# Charge and packing in a minibinder against QueE

How can a small helical protein cover a surface where nonpolar side chains lie among charges of both signs? Burying the nonpolar groups is favorable, but stripping water from a charge is costly unless a partner replaces it. This was the problem posed by a site on 7-carboxy-7-deazaguanine synthase (QueE) from *Hyperthermus butylicus*, formed largely by loops that mix prolines and leucines with arginines and glutamates.

Target sequence: MSRSARRKTSALNTVLRVVEVFASIQGEGPFTGTYSVFVRLAGCNLRCPFCDTRYAWSLEAGKPLGVEELVEEIARYEPSLVVITGGEPLLQRHPLNSLVEGLESLGLRVQLETNGILPAPARDEQLWRVYHVVSPKDVPVRVPGAKLHPSWVDYARATGRAWFKFLVANEQHVREVAEYVAKLGIPRSRVYIMPLTPEKLDMKELLELHSRIASLAVKWRLNFSPRLHLLVQLP

Starting binder, 100 residues: DPEFLRIAKLKQRAAERARRQGDYVRAVYLLYLVAELALEKGDLELAIEYLEKAAEIAQRANLRELEALVYDLLARVYEALGDKEKAEEYRRKAEEIREG

A model of the two together, with the target as the first chain:
Amino acid sequence: MSRSARRKTSALNTVLRVVEVFASIQGEGPFTGTYSVFVRLAGCNLRCPFCDTRYAWSLEAGKPLGVEELVEEIARYEPSLVVITGGEPLLQRHPLNSLVEGLESLGLRVQLETNGILPAPARDEQLWRVYHVVSPKDVPVRVPGAKLHPSWVDYARATGRAWFKFLVANEQHVREVAEYVAKLGIPRSRVYIMPLTPEKLDMKELLELHSRIASLAVKWRLNFSPRLHLLVQLP
Amino acid sequence: DPEFLRIAKLKQRAAERARRQGDYVRAVYLLYLVAELALEKGDLELAIEYLEKAAEIAQRANLRELEALVYDLLARVYEALGDKEKAEEYRRKAEEIREG
Repeated sequence: MSRSARRKTSALNTVLRVVEVFASIQGEGPFTGTYSVFVRLAGCNLRCPFCDTRYAWSLEAGKPLGVEELVEEIARYEPSLVVITGGEPLLQRHPLNSLVEGLESLGLRVQLETNGILPAPARDEQLWRVYHVVSPKDVPVRVPGAKLHPSWVDYARATGRAWFKFLVANEQHVREVAEYVAKLGIPRSRVYIMPLTPEKLDMKELLELHSRIASLAVKWRLNFSPRLHLLVQLP
Repeated sequence: DPEFLRIAKLKQRAAERARRQGDYVRAVYLLYLVAELALEKGDLELAIEYLEKAAEIAQRANLRELEALVYDLLARVYEALGDKEKAEEYRRKAEEIREG
């Protein structure tokens, strides 16, 4: 068999543990409002107390899907953006790079969501070429074991394809974020603050929290991320 | 500060709901967040009250990492009170959990 045939056979045997695939609107970060297909990968290296997707923590929560099969399923939605999320997608890094290759071969735009504990993509990875929204969980929310890998700052500087999104509950948290990103040399144009919602809020309370955090974003000259899907009641 | 008191009451009620539902992780974290806010507003006694409740829940539910996080904040609160001995005691408690 040729080397090309062996690579195709290997790609056919590459599987991802997938919890769900669904169409919705990207509700957070720089691509807010975009018609998207979400691919939720199983497994996480954190147990955040405020996690909205606890059902994705275990690798066993995912169904094994072949990469080619998954690309075909995603393509049928005709997405404007493919959002790869989880758990923590980088726990399945090798088959994830294969998925990205397949999606890019179809001209599909890809965004990864990551907690940033694992290193940023290397130049020879397919993940190097996609967009990343990095959500550190060490500051200000202090999730144990959640230290941001420093390569994400270097990656963002080298490529312009990463943004940093921080959950905040109050102005002290915003101050901590501002100090943290300044120390790391992350420019404000790449920083989003987003409402932390560990409790269920009714719509009035949710809107009030959004208003408070958006006002702080203006005050501190940071970008604001809504949780738009919560406001419009989409998954 | 009436906004602070309203937010604190909302989070305390949410923490109690989470505790009754067996979501001890969320309950501890909500109490931790309201204690952070209390510390920011200078209400150190209220911060300790919330943190002692959070510590009790974390201990009984065997939530070692969250228990250590609660002790970290207790150390910060006692530092703000000027009680350096208690601050160091809680730092040591947090370190013991992380080492053991």

All structures and outcomes described here were predicted by computation, and none was verified by experiment. Each candidate was made from, and compared with, the best design so far, called the reference. Mutations always refer to the binder.

## Candidate 1: E3K and E36M

In the starting binder, E3 on helix 1 formed a salt bridge with target R212. Binder E36, on helix 2, paired with target R142 and hydrogen-bonded to target H173. The first became lysine and the second methionine.

Once both mutations were introduced, the design became a far weaker binder in the prediction. It could not be placed reliably on the target, so no new contacts could be assigned. Removing acidic partners from the target's arginines was a plausible cause, but the effects of the two mutations could not be separated.

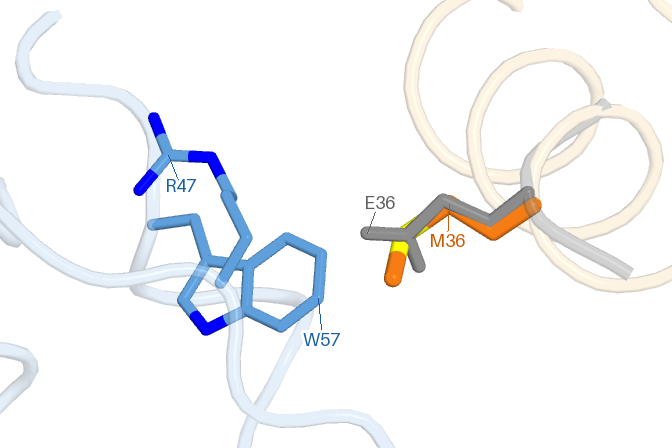
E36M near target R47 and W57, with the old binder laid onto the new pose, the old side chain gray, the new one orange and target residues blue. Each close-up shows one of several predicted models, with close polar atoms joined by dashes; the text goes by what most predictions agree on, which may be fewer bonds.

## Candidate 2: V25K

Binder V25, on helix 2, rested against target P49. Lysine replaced this short, nonpolar side chain with a long, positive one.

If V25K went ahead, the prediction said, the reference would remain the better binder by far. No dependable binding arrangement emerged. Target R54 lay in this neighborhood, already close to binder R26, so another positive charge may have been difficult to accommodate.

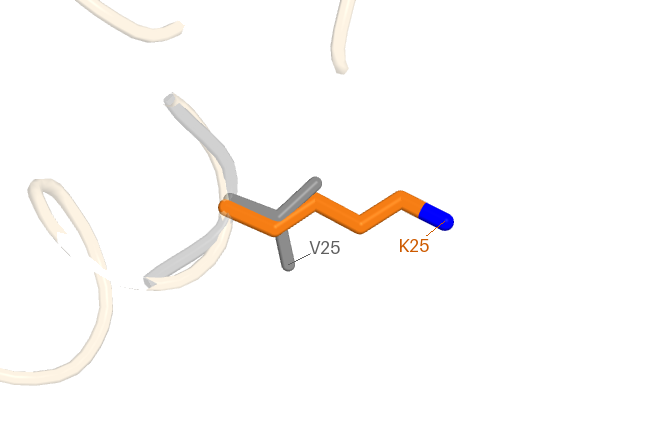
V25K, with the old binder laid onto the new pose and no target residue near enough to draw.

## Candidate 3: E3K and Y32F

This candidate reversed the charge of binder E3, the partner of target R212, and removed the hydroxyl from Y32, a helix 2 residue that only grazed target R142.

With these mutations, the binder was predicted to grip the target far less well, and its placement was uncertain. Lysine facing arginine offered a possible explanation, shared with candidate 1, but a contribution from Y32F could not be excluded.

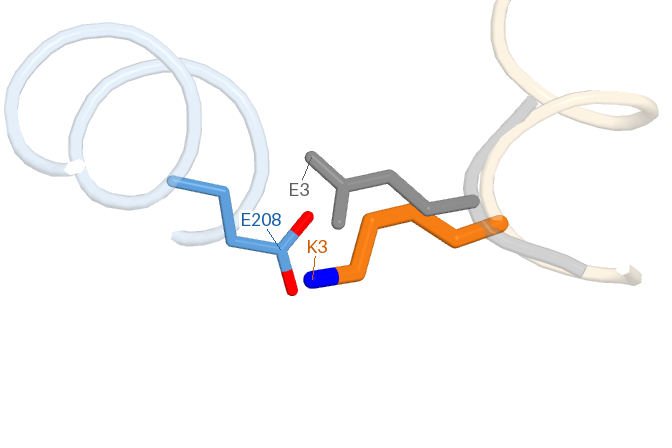
E3K near target E208, with the old binder superimposed on the new pose.

## Candidate 4: E3K, Y29H and E40D

Here the same reversal opposite target R212 accompanied two mutations on helix 2. Binder Y29 had lain against target P49 and F50 and hydrogen-bonded to the backbone of target V141. Binder E40 had only brushed target N170, E171 and Q172.

Set against the reference, the triple mutant was computed to be far worse. Its position on the target was too doubtful for contacts to be read. Charge reversal, a smaller ring and a shorter acid could each have contributed. E3K never appeared alone, so its own cost remained unknown.

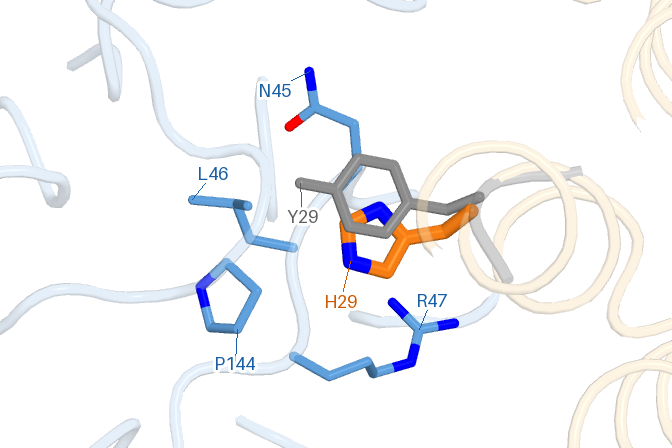
Y29H near target N45, L46, R47 and P144, with the old binder superimposed on the new pose.

## Candidate 5: V25D

Binder V25, the neighbor of target P49, was changed to aspartate, which is similar in size but negatively charged.

The predicted binding outlook was strongly positive, and this candidate became the reference. D25 kept the contact with target P49 and added a salt bridge to target R54. Together with V25K, this suggested that the sign of the charge mattered here: an acid could complement the arginine where a base would repel it.

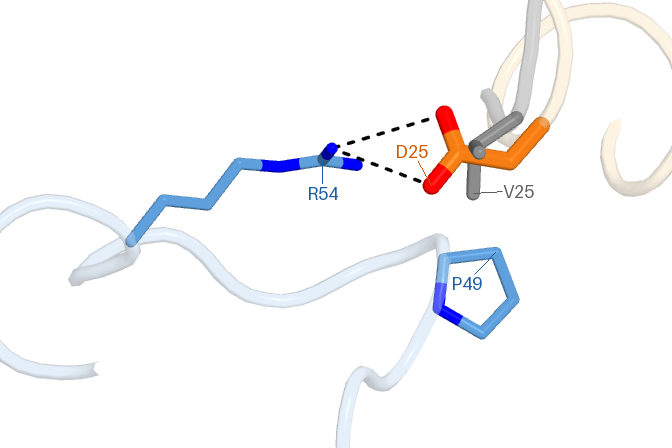
V25D with target P49 and R54.

## Candidate 6: L30N

In the reference, now carrying V25D, L30 on helix 2 sat against target P198 and E199. Asparagine substituted a smaller, polar side chain.

Once L30N was introduced, predicted binding weakened, and the mutation was not kept. N30 made only marginal contact with those target residues, and binder L33 also lost its packing against target P198. A proline ring presents a nonpolar face, which the short amide probably covered less well than leucine.

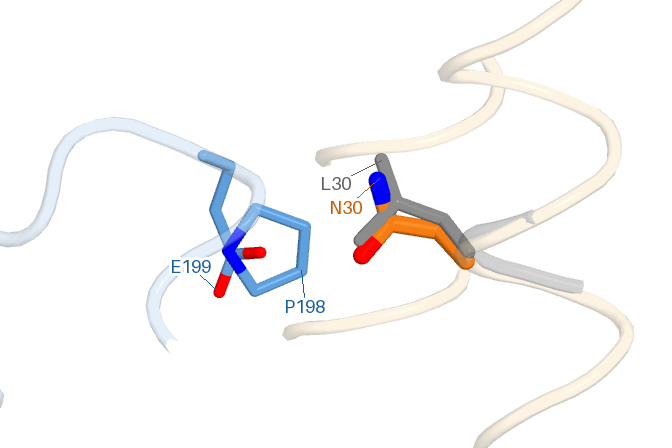
L30N with target P198 and E199.

## Candidate 7: L30Y

The same leucine, against target P198 and E199, was next replaced by tyrosine, a larger aromatic residue with a polar tip.

If this mutation was adopted, the reference was expected to be outperformed, so L30Y was carried forward. Y30 preserved the packing and added a hydrogen bond to target E199. Both mutations at this position fitted the idea that it needed nonpolar bulk, with polarity useful as an addition.

Other contacts shifted too. Binder R6 gained packing against target E208, as did binder I7 and L10 against target L209. Meanwhile, target E199 lost its salt bridge with binder K11 and its contact with binder A14, and binder R26 lost its hydrogen bond to the backbone of target P198. The benefit may therefore have reflected a wider adjustment.

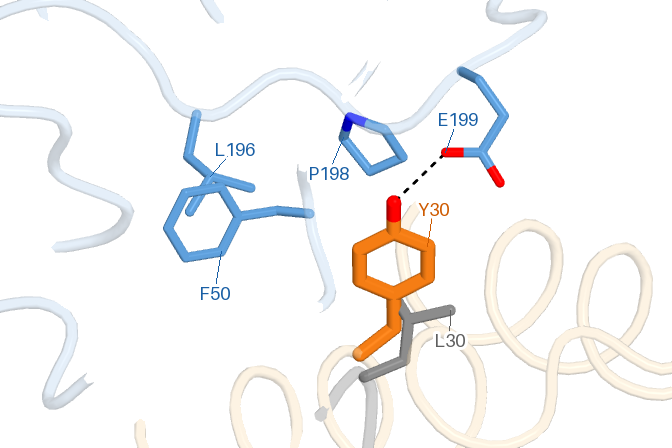
L30Y with target F50, L196, P198 and E199.

## Candidate 8: R17V

Binder R17 reached from helix 1 to hydrogen-bond with the backbone of target E199 and lie against target K200. It was changed to valine.

With R17V, the modelled grip was far worse, and no trustworthy pose was found. Valine has neither arginine's reach nor its side-chain hydrogen-bond donors, and its branching suits helices less well. Any of these differences might have mattered.

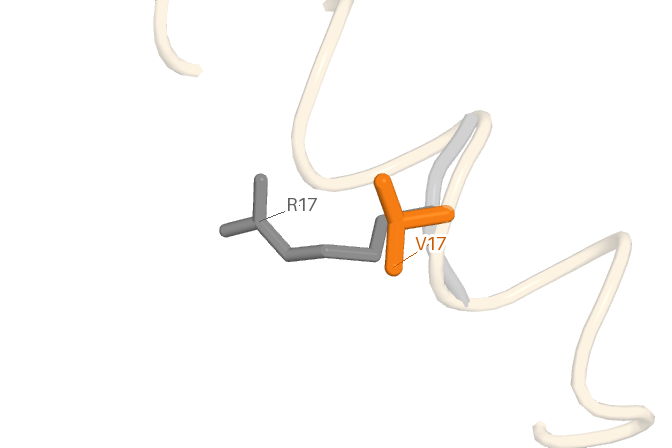
R17V, with the old binder overlaid on the new pose and no target residue within drawing distance.

## Candidate 9: K11N

In the reference containing V25D and L30Y, K11 on helix 1 only skimmed target A169 and L209. Asparagine shortened the side chain and removed its charge.

Compared with the reference, K11N came out about equivalent in predicted binding and was not retained. N11 lightly touched target P198. Binder R76 gained a hydrogen bond to target Q172, while binder Y30 lost its packing against target E199. Apparently one loosely engaged residue had replaced another.

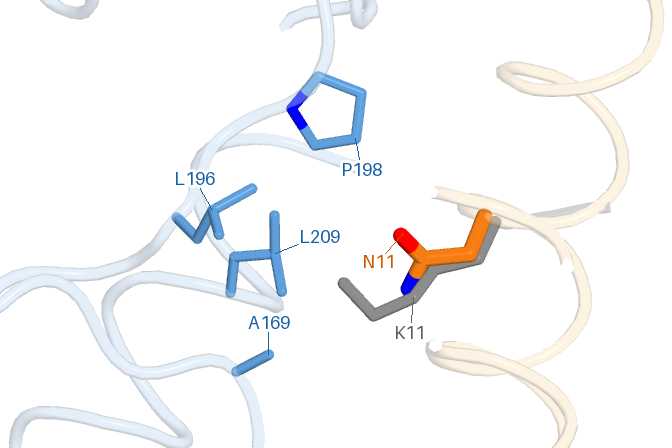
K11N with target A169, L196, P198 and L209.

## Candidate 10: R26N

Binder R26, on helix 2, hydrogen-bonded to the backbone of target C51 and formed a salt bridge with target E199. It lay against both that glutamate and target R54, despite sharing the latter's charge. Asparagine took its place.

The computed outlook for binding was strongly negative, with no reliable placement of the binder. Any relief from repulsion was probably outweighed by the loss of arginine's reach and polar contacts. Nearby like charges evidently had to be weighed against everything else a side chain did.

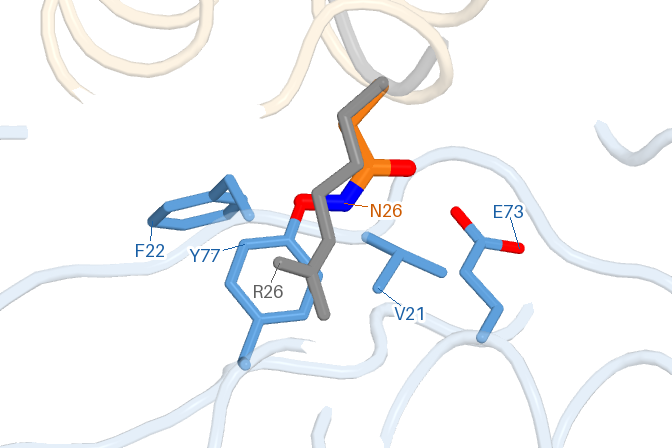
R26N near target V21, F22, E73 and Y77, with the old binder overlaid on the new pose.

## Candidate 11: K11Y

Binder K11, still only in glancing contact with target A169 and L209, was this time changed to tyrosine.

Once K11Y was introduced, the design became a tighter binder in the prediction and took over as the reference. Y11 nestled against target A169 and P198 and hydrogen-bonded to the backbone of target L196. Binder L37 gained contact with target N170, although packing was lost between binder L10 and target L209, and between binder Y30 and target E199.

Asparagine had also removed the charge, with little effect. The gain therefore probably came from a ring that filled the space and carried a hydroxyl to the target's backbone.

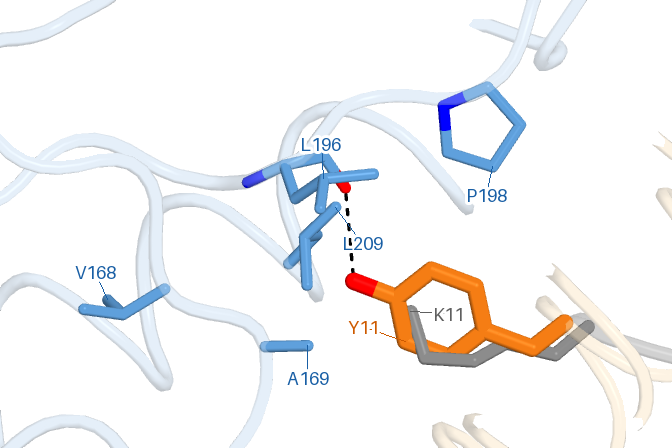
K11Y with target V168, A169, L196, P198 and L209.

## Candidate 12: Y29I

Binder Y29 covered target P49 and F50 and hydrogen-bonded to the backbone of target V141. Isoleucine offered a branched, wholly nonpolar alternative.

If Y29I went ahead, the reference was predicted to remain much the better binder. I29 scarcely reached target P49 and V141. Binder Y30 lost its hydrogen bond to target E199, binder E36 its salt bridge to target R142, and binder L37 its contact with target N170. New interactions of binder Y11 and E40, with target L209 and R212 respectively, did not compensate. Hydrophobicity alone seemed unable to replace tyrosine's shape and hydroxyl.

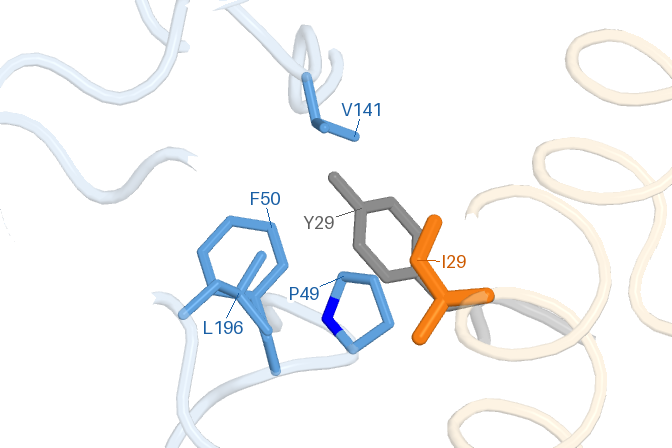
Y29I with target P49, F50, V141 and L196.

## Candidate 13: L33D

Binder L33, on helix 2, was seated against target A169 and L196. The mutation exchanged it for aspartate.

With L33D, the binder was expected to hold the target far less tightly. D33 only grazed target A169, H173 and L196. Despite new contacts by binder R26 and Y29, packing was lost at binder I7, L10 and E36, and the last came near the like-charged target E176. Unlike the aspartate at position 25, this one faced nonpolar groups and formed no salt bridge, so it probably paid for shedding water with little return.

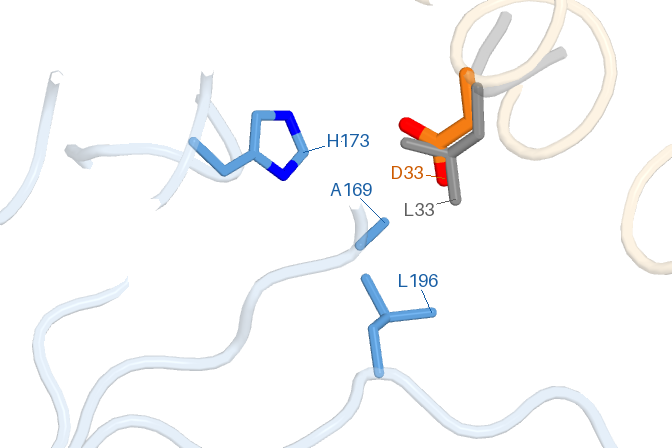
L33D with target A169, H173 and L196.

## Candidate 14: L69E

On helix 4, binder L69 leaned against target R142. Glutamate introduced a negative charge there.

Against the reference, L69E was computed to be slightly worse and was not kept. E69 hardly contacted the arginine and formed no salt bridge. Binder Y29 gained packing against target L196, but binder E3 lost its salt bridge to target R212, and target E199 lost its packing with binder R26 and its hydrogen bond with binder Y30. Opposite charges apparently offered little without suitable geometry.

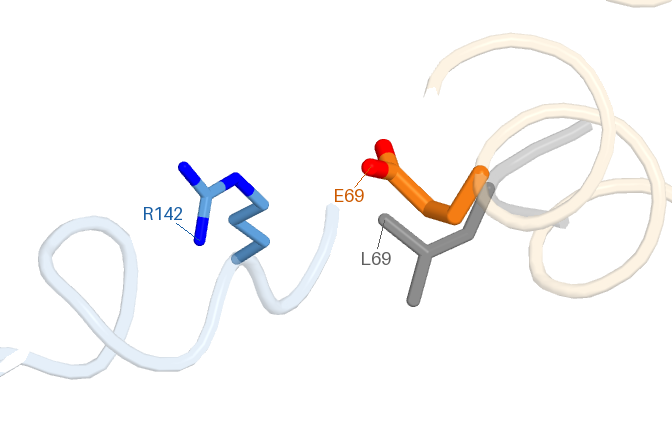
L69E with target R142.

## The design with K11Y, V25D and L30Y

Candidate 11 was the best overall. It was predicted to bind far better than the starting design, and its interface was modelled with confidence.

Final sequence: DPEFLRIAKLYQRAAERARRQGDYDRAVYYLYLVAELALEKGDLELAIEYLEKAAEIAQRANLRELEALVYDLLARVYEALGDKEKAEEYRRKAEEIREG

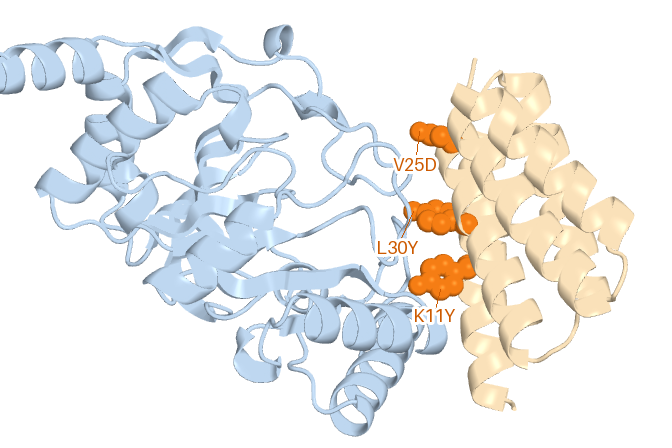
The whole final complex, with the target pale blue, the binder pale orange and the side chains changed by K11Y, V25D and L30Y as orange spheres.

## What this target wants from a binder

The predictions favored an interface carried by binder helices 1 and 2, with tyrosines at positions 11, 29 and 30 that covered target prolines while making hydrogen bonds. They favored leucine at binder position 33 and, more mildly, at 69.

Charges were favored where they reached a partner: binder D25 at target R54, and the long binder arginines R17 and R26 at target E199. Keeping binder E3 and E36 opposite target R212 and R142 also looked prudent, although that evidence came only from combined mutations.

The predictions argued against a positive charge at binder position 25, an acid on the nonpolar patch facing position 33, and shorter side chains at positions 17, 26, 29 and 30.